User: The target is a DUF7344 domain-containing protein from Halobacteria: MANEYRRAILDALDNAPEKTLGYDVLVERVADRVRNEDANRESAEHRQRVRVALHHTHLPKLDEARILEYEAETGHVQFVGGELEQKILTLVEPYDVDE

The starting antibody Fv is: VH: QVQLQQSGPRLVRPSQTLSLTCAISGDSVNKEFVEWSWIRQSPSRGLEWLGRTLYFPPFFNEYAVSVKSRITVNPDTSRNQFTLQLNSVTPEDTALYYCARMVVSRSSYGLAYWGQGTLVTVSS VL: QSALTQPASVSGSPGQSITISCTGTSSDVDELDLLTWYQQHPDKAPKVLLYYASRLASGVSSRFSGSKSGNTASLTISGLQAEDQADYHCSSIIDDGHYVFGGGTKLTVL

The two are predicted to dock like this:
């Protein structure tokens, strides 16, 4: 669950121009990728729960790990990794298997 | 400077609704990306986060599982305040109630601004 | 039963170092990367002491430090002073946005 969110964030930023996205664009990209676990939940509510998860949990964790910079007051998210990015991605995906 | 001023009754009878108000000065309840929370504290349970209103827009409310069936947090932009309503109270809801503002930034994280606290007793 | 467990009390003498632990008791809190420590003096609201498990909040003495290992975070106070006598609370995120607090630790300075 949490790994799915962080993976979606990193994929969205990796594919973005200059490795930078605005918060609302990031939310839309993550919401499109992350499974809505409540089949009865409308997509607007799903997006709001993704916003909460990004704001409170996943963006602060990735900022603390120095993978990205998250400035909540401006809604700015920027990838700051390089060689360190690869090391962190390896730590969060130890058991994912392509089948 | 952000200040939070609480008000509301200090004695509530069992089965009634506990209602508290948190008035905000130095900031706006509808400031984008800002969370406003209610927390309570009792000797038996310590600090408990109860719920929040968060303005993205729109306002998005979240509640702790333990009270989700009984709680409402309402922002009021015209009065620049937010309220707590907790229905069907029992003596176990006796606690010191706080409102607080959450900060999420690169240089700070946590409940940084608190109201003065309101001791609410639930008793016959 | 809190998802975070703290000792109920700790004590120390002035000048000593003490450590307060905070242990996650479920898989929902097993990372503790966002663990926050609060200090609370009698009749006052809590204040943020450390965030992200180890980063000092603005204006907080460097005598306070934090660490984590596995599912346990630790708050260390070096050079203990009488003013450090207070309650200490840890908190973390569960369910991607819900807060929990530990039971709190009363520090007595002897």
């Amino acid at each position: 669950m949490a790994n799915e969110y962080r993976r979606a964030i990193l994929d969205a930023l990796d594919n973005a121009p200059e490795k930078t996205l605005g918060y609302d664009v990031l939310v839309e990209r993550v919401a499109d990728r992350v499974r809505n676990e409540d089949a009865n939940r409308e997509s607007a509510e799903h997006r709001q729960r993704v916003r909460v998860a990004l704001h409170h949990t996943h963006l602060p964790k990735l900022d603390e790990a120095r993978i990205l910079e998250y400035e909540a007051e401006t809604g700015h998210v920027q990838f700051v990794g390089g060689e360190l990015e690869q090391k962190i991605l390896t730590l969060v995906e130890p058991y994912d298997v392509d089948e | 400077q952000v200040q939070l001023q609480q008000s509301g009754p200090r004695l509530v009878r069992p089965s009634q609704t506990l209602s508290l108000t948190c008035a905000i000065s130095g900031d706006s309840v509808n400031k984008e990306f800002v969370e406003w929370s209610w927390i309570r504290q009792s000797p038996s349970r310590g600090l408990e986060w109860l719920g929040r209103t968060l303005y993205f827009p729109p306002f998005f409310n979240e509640y702790a599982v333990s009270v989700k069936s009984r709680i409402t947090v309402n922002p009021d932009t015209s009065r620049n305040q937010f309220t707590l309503q907790l229905n069907s109270v029992t003596p176990e809801d006796t606690a010191l109630y706080y409102c607080a503002r959450m900060v999420v930034s690169r240089s700070s994280y946590g409940l940084a601004y608190w109201g003065q606290g309101t001791l609410v007793t639930v008793s016959s | 039963q809190s998802a975070l467990t703290q000792p109920a009390s700790v004590s120390g003498s002035p000048g000593q170092s003490i450590t307060i632990s905070c242990t996650g008791t479920s898989s929902d809190v097993d990372e503790l990367d966002l663990l926050t420590w609060y200090q609370q003096h009698p009749d006052k609201a809590p204040k943020v002491l450390l965030y992200y498990a180890s980063r000092l909040a603005s204006g907080v003495s460097s005598r306070f430090s934090g660490s984590k290992s596995g599912n346990t975070a630790s708050l260390t106070i070096s050079g203990l002073q009488a003013e450090d006598q207070a309650d200490y609370h840890c908190s973390s995120i569960i369910d991607d946005g819900h807060y929990v607090f530990g039971g709190g630790t009363k520090l007595t300075v002897l």

Where do they meet?

Reply: Mainly on a helical surface between target Q48 and E64, with further contacts at R6, Y23 and the strand residues E69 and Y70. Every structure here is predicted, and every binding outcome is inferred from those structures, never measured. HC and LC mark the antibody's heavy and light chain residues; unmarked residues are the target's. Numbering is sequential along each chain.

User: HC F60, in CDR-H2, rests against Q48, R49 and V52. True or false: F to Q at position 60 would favor binding.

Reply: False; predicted binding is unaffected. Glutamine only grazes Q48, and the salt bridge from HC E62 to R49 disappears, so these contacts seem dispensable. The starting design stays.

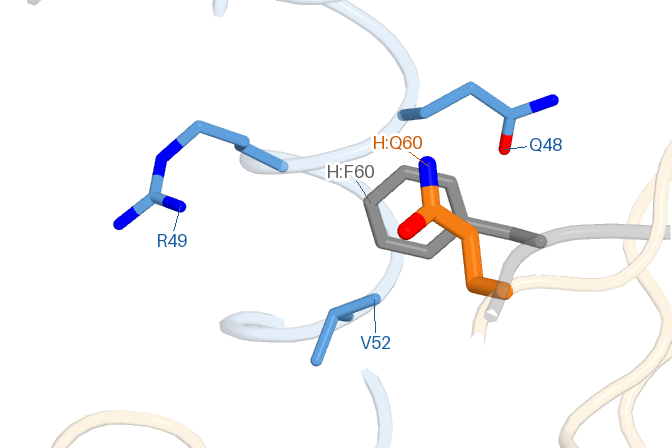
HC F to Q at position 60, with the old side chain gray, the new one orange and target Q48, R49 and V52 blue. In every panel, a dashed line is a polar contact in that particular model; a bond that most other predictions lack is treated as absent in the text.

User: Assess whether HC F to T at position 60, replacing the same ring, damages binding.

Reply: It doesn't; modelled binding is stable. Threonine packs against Q48 alone, again suggesting that the ring adds little. The mutation is not kept.

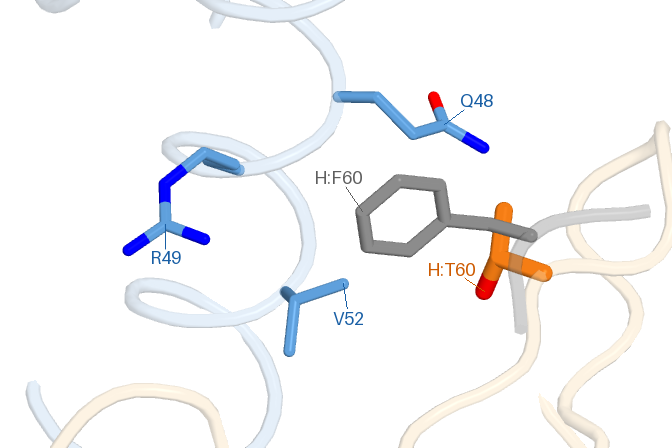
HC F to T at position 60, with target Q48, R49 and V52.

User: LC G97, in CDR-L3, brushes V52, H56 and T57. Should G to S at position 97 go into affinity maturation?

Reply: Yes; it is predicted to boost binding and is carried forward. Serine only skims V52, so its own contacts don't explain the gain. Elsewhere, HC K31 and HC R101 form salt bridges with E73, while bridges to R49 and K61 vanish. Replacing flexible glycine may alter the loop and how the antibody sits.

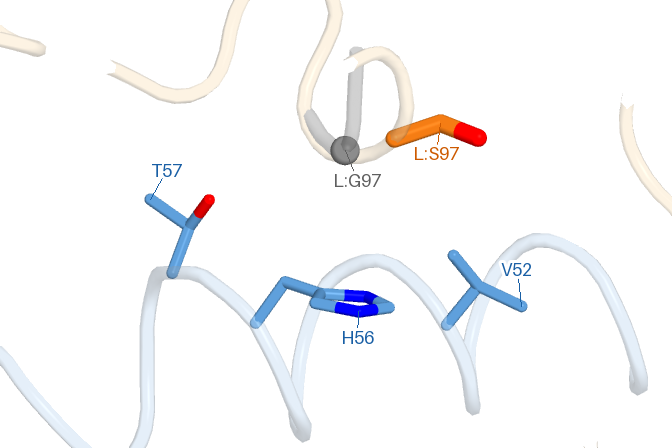
LC G to S at position 97, with target V52, H56 and T57.

User: HC F56, in CDR-H2, contacts R51 and V52, while LC I93, in CDR-L3, contacts H56. What would you expect from HC F to S at position 56 together with LC I to N at position 93?

Reply: The pair is expected to weaken binding, so neither is kept. Serine retains only R51, asparagine hydrogen-bonds to the H56 backbone, and both E73 salt bridges go. Lost hydrophobic packing may be responsible, but this trial cannot separate the mutations.

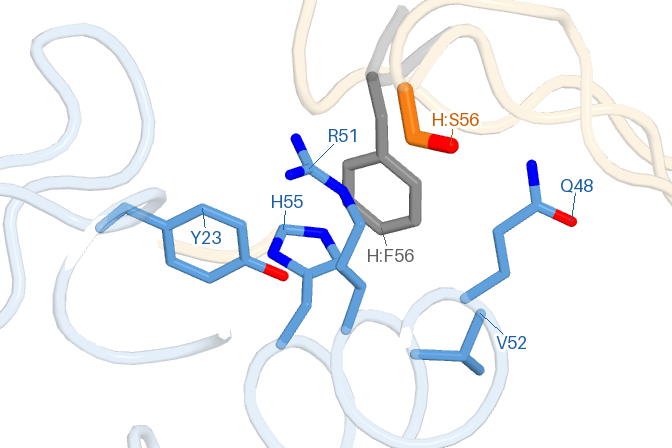
HC F to S at position 56, with target Y23, Q48, R51, V52 and H55.

User: HC E35, in CDR-H1, hydrogen-bonds to H56, and HC L54, in CDR-H2, lightly touches H55 and H56. True or false: relative to the best design so far, E to D at position 35 plus L to I at position 54 would favor binding.

Reply: True, by prediction, and both are carried forward. The shorter aspartate keeps the H56 hydrogen bond, isoleucine packs against H55, and HC F33 gains a backbone hydrogen bond to H55. The pair may fit more closely around the two histidines, though neither mutation can be credited alone.

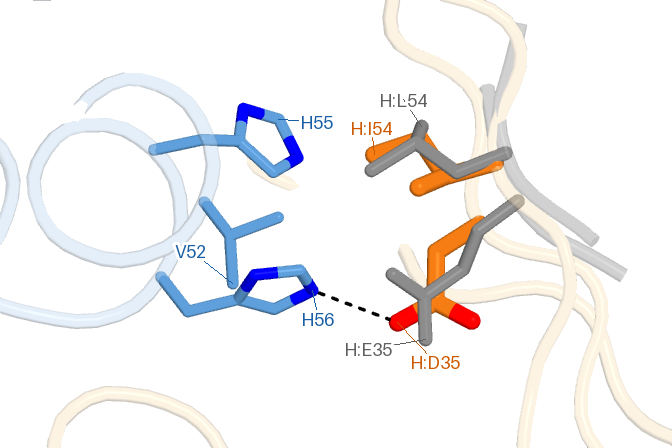
HC E to D at position 35 and L to I at position 54, with target V52, H55 and H56.

User: HC F56 still lies against R51 and V52. Assess whether F to T at position 56 damages binding.

Reply: It doesn't; computed binding holds steady, and phenylalanine stays. Threonine loses V52 but keeps R51, with a backbone hydrogen bond there and another hydrogen bond to Q48, which may compensate. That casts some suspicion on the LC mutation in the earlier serine and asparagine pair, although both the replacement and the background differ here.

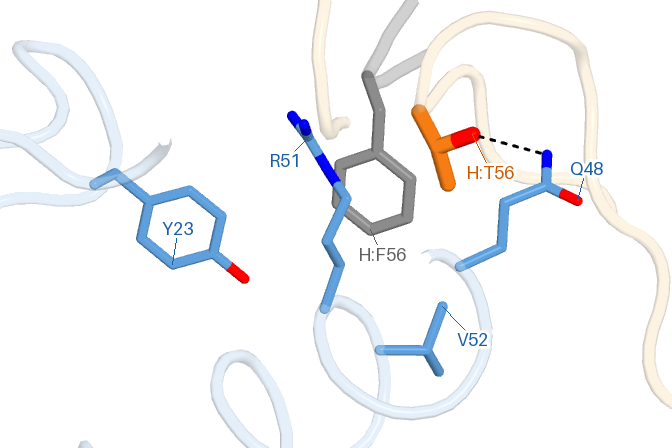
HC F to T at position 56, with target Y23, Q48, R51 and V52.

User: LC L34, in CDR-L1, nestles against T57, P60 and K61. Should L to Q at position 34 go into affinity maturation?

Reply: No; it is predicted to undermine binding. Glutamine keeps T57 and K61 and hydrogen-bonds to the H56 backbone, but loses P60. Leucine probably suits the nonpolar proline ring better, and a hydrogen bond may not repay the cost of burying an amide.

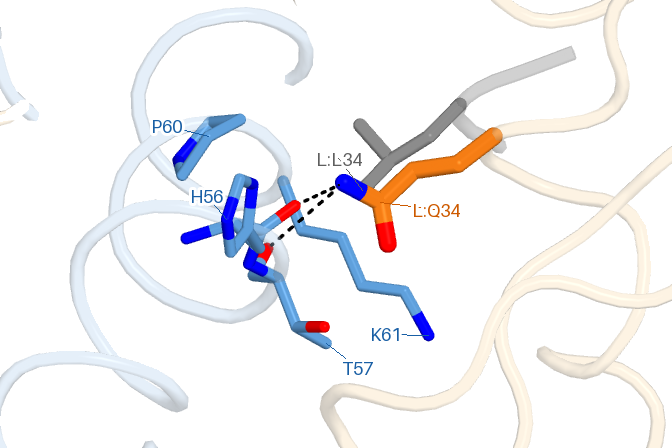
LC L to Q at position 34, with target H56, T57, P60 and K61.

User: LC D96, in CDR-L3, packs against A53 and H58, with a hydrogen bond to H58 and a backbone hydrogen bond to T57. What would D to S at position 96 do to binding, if anything?

Reply: Probably weaken it, the predictions say, so aspartate stays. Serine preserves all those contacts, which leaves the drop unexplained locally. The negative charge may matter, or changes elsewhere, such as the lost bridge between HC K31 and E73.

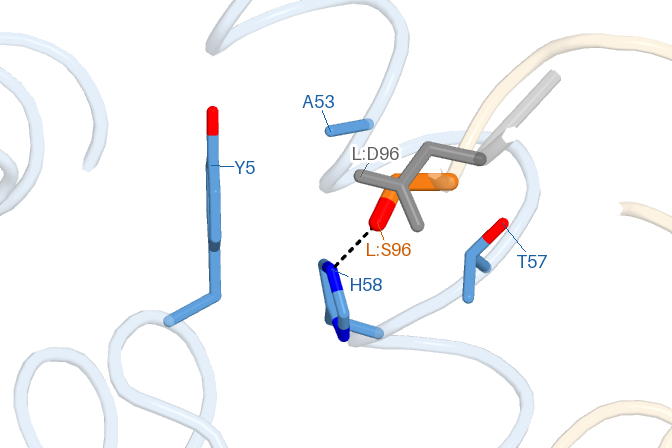
LC D to S at position 96, with target Y5, A53, T57 and H58.

User: True or false: at that same aspartate, LC D to I at position 96 would favor binding.

Reply: False; it is predicted to disfavor binding and is set aside. Isoleucine keeps the A53 and T57 contacts but loses H58. Since serine holds on to H58 and also fares worse, the likelier shared cause is removal of the carboxylate.

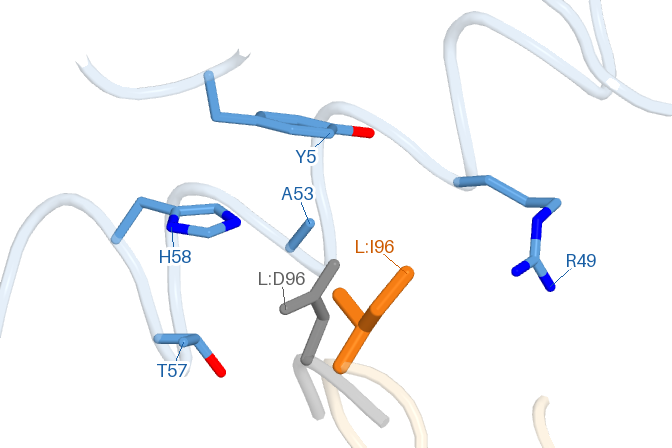
LC D to I at position 96, with target Y5, R49, A53, T57 and H58.

User: HC S105, in CDR-H3, has only glancing contact with D63, Y70 and E71. Assess whether S to N at position 105 damages binding.

Reply: It doesn't; predicted binding is stable. Asparagine just reaches Y70 and E73, so neither side chain seems to contribute much. Serine remains.

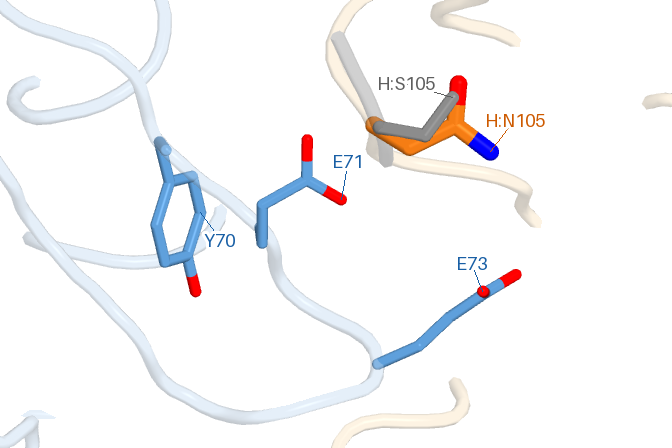
HC S to N at position 105, with target Y70, E71 and E73.

User: LC V29, in CDR-L1, makes no consistent contact with the target. Should V to Y at position 29 go into affinity maturation?

Reply: It is optional; modelled binding seems unaffected. Tyrosine finds no lasting partner either, so the extra bulk apparently adds nothing. Valine stays.

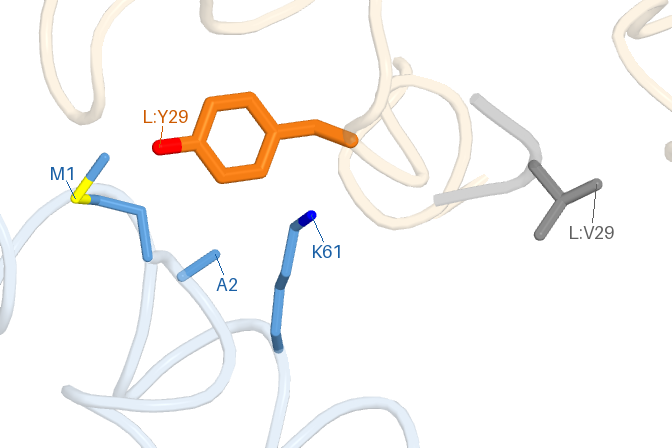
LC V to Y at position 29, with the old binder laid onto the new pose and target M1, A2 and K61 drawn.

User: HC E32, in CDR-H1, also lacks a regular target contact. What would you expect E to R at position 32 to do?

Reply: It is expected to strengthen binding, and it joins the best design so far. Arginine forms a salt bridge with D24, and HC F56 gains packing against Y23. Glutamate comes close to D24 in some earlier variants, so reversing the charge plausibly turns a potential repulsion into an attraction.

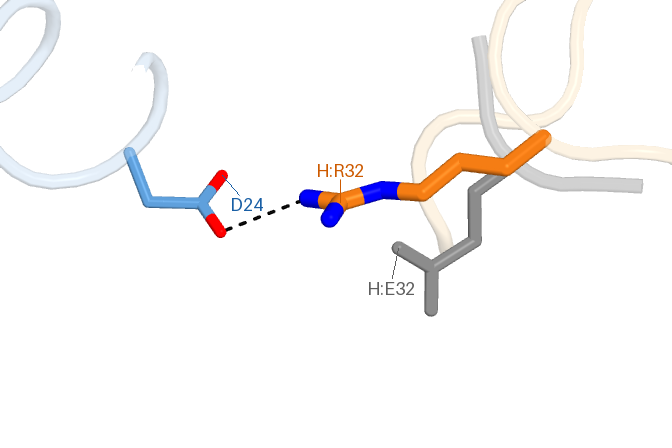
HC E to R at position 32, with target D24.

User: HC M102, in CDR-H3, rests on H56, and LC S97 now rests on V52. True or false: HC M to F at position 102 with LC S to T at position 97 would favor binding.

Reply: False; computed binding is about the same. Each new side chain keeps its predecessor's partner, suggesting that the added bulk fits without offering more. Neither is kept.

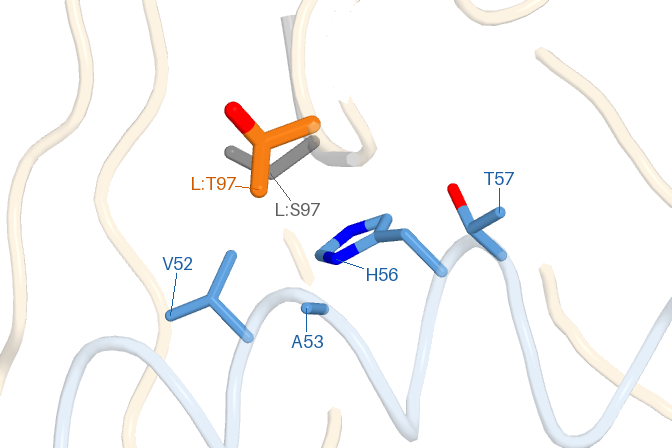
LC S to T at position 97, with target V52, A53, H56 and T57.

User: LC D33, in CDR-L1, sits near the similarly charged E64. Assess whether D to E at position 33 damages binding.

Reply: It doesn't; predicted binding holds. Glutamate grazes K61 and E64, and the same charge on a longer side chain probably changes little. Aspartate remains.

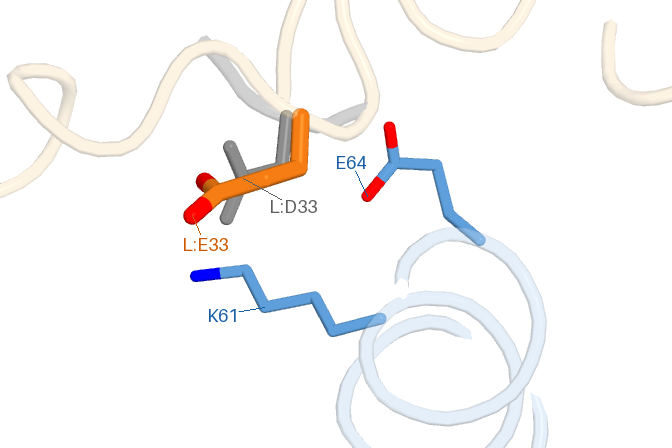
LC D to E at position 33, with target K61 and E64.

User: LC R55, in CDR-L2, hydrogen-bonds to the E64 backbone and lies near the positive R66. Should R to I at position 55 go into affinity maturation?

Reply: It is optional; binding seems unaffected in the predictions, and arginine stays. Isoleucine has no persistent target contact, so losing the hydrogen bond may be offset by relieving the repulsion.

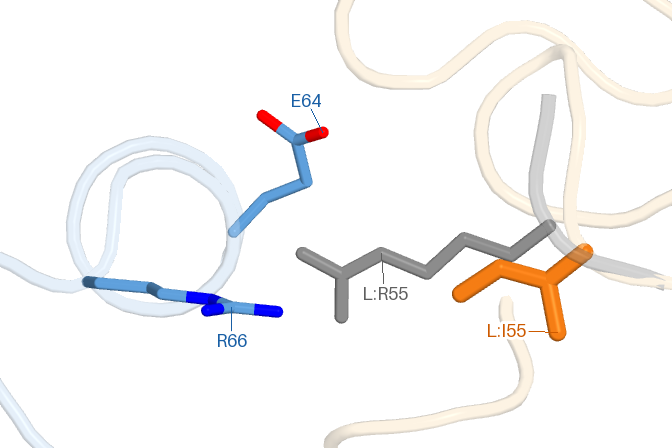
LC R to I at position 55, with target E64 and R66.

User: HC K31, in CDR-H1, now only brushes E73, and LC R55 still sits by E64 and R66. What would HC K to N at position 31 plus LC R to H at position 55 do to binding?

Reply: Probably nothing, as modelled. Asparagine loses touch with the target and histidine just reaches E64, while LC D30 gains a salt bridge with K61. Both positions look peripheral, although opposing effects could cancel. Neither mutation is kept.

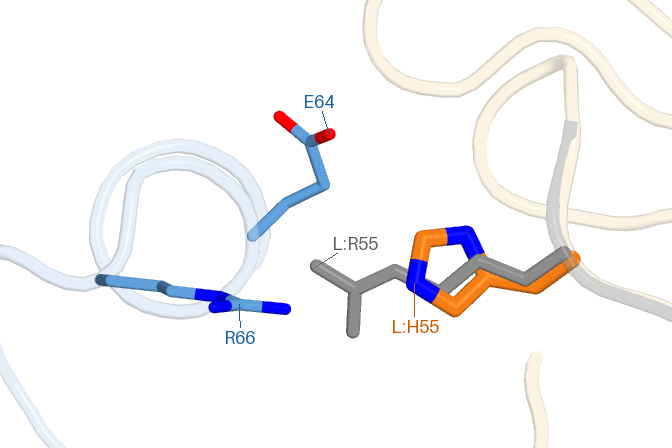
LC R to H at position 55, with target E64 and R66.

User: Which design is best overall?

Reply: It combines LC G to S at position 97 with HC E to D at position 35, HC L to I at position 54 and HC E to R at position 32. Its predicted binding is far better than the starting design's, with moderate confidence in the modelled interface.

Its sequence is: VH: QVQLQQSGPRLVRPSQTLSLTCAISGDSVNKRFVDWSWIRQSPSRGLEWLGRTIYFPPFFNEYAVSVKSRITVNPDTSRNQFTLQLNSVTPEDTALYYCARMVVSRSSYGLAYWGQGTLVTVSS VL: QSALTQPASVSGSPGQSITISCTGTSSDVDELDLLTWYQQHPDKAPKVLLYYASRLASGVSSRFSGSKSGNTASLTISGLQAEDQADYHCSSIIDDSHYVFGGGTKLTVL

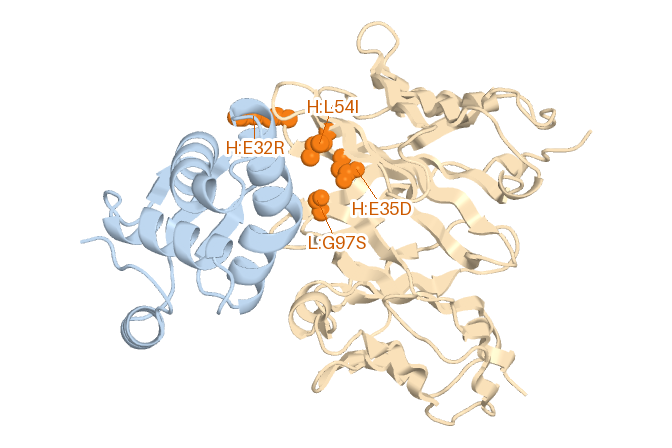
The whole final complex, with the target pale blue, the binder pale orange and side chains that differ from the start as orange spheres.

User: What does this target want from a binder?

Reply: The predictions favor a close fit around H55 and H56. Nonpolar HC F33, HC I54 and HC V104 cover H55, while HC R52 and HC M102 lie against H56, and HC D35 and HC Y109 hydrogen-bond to it. The short acid at HC 35 and the branched side chain at HC 54 are supported only as a pair.

They also favor leucine at LC 34 against P60, aspartate at LC 96 beside H58, serine over glycine at LC 97, and a positive side chain at HC 32 facing D24. Salt bridges from HC R106 to E69 and LC D30 to R6 appear too, though no trial tests them.

They argue against a polar amide at LC 34, against removing the acid at LC 96, and against making HC 56 and LC 93 polar together. The substitutions tried at HC 60, HC 105, LC 29, LC 33 and LC 55 make little predicted difference.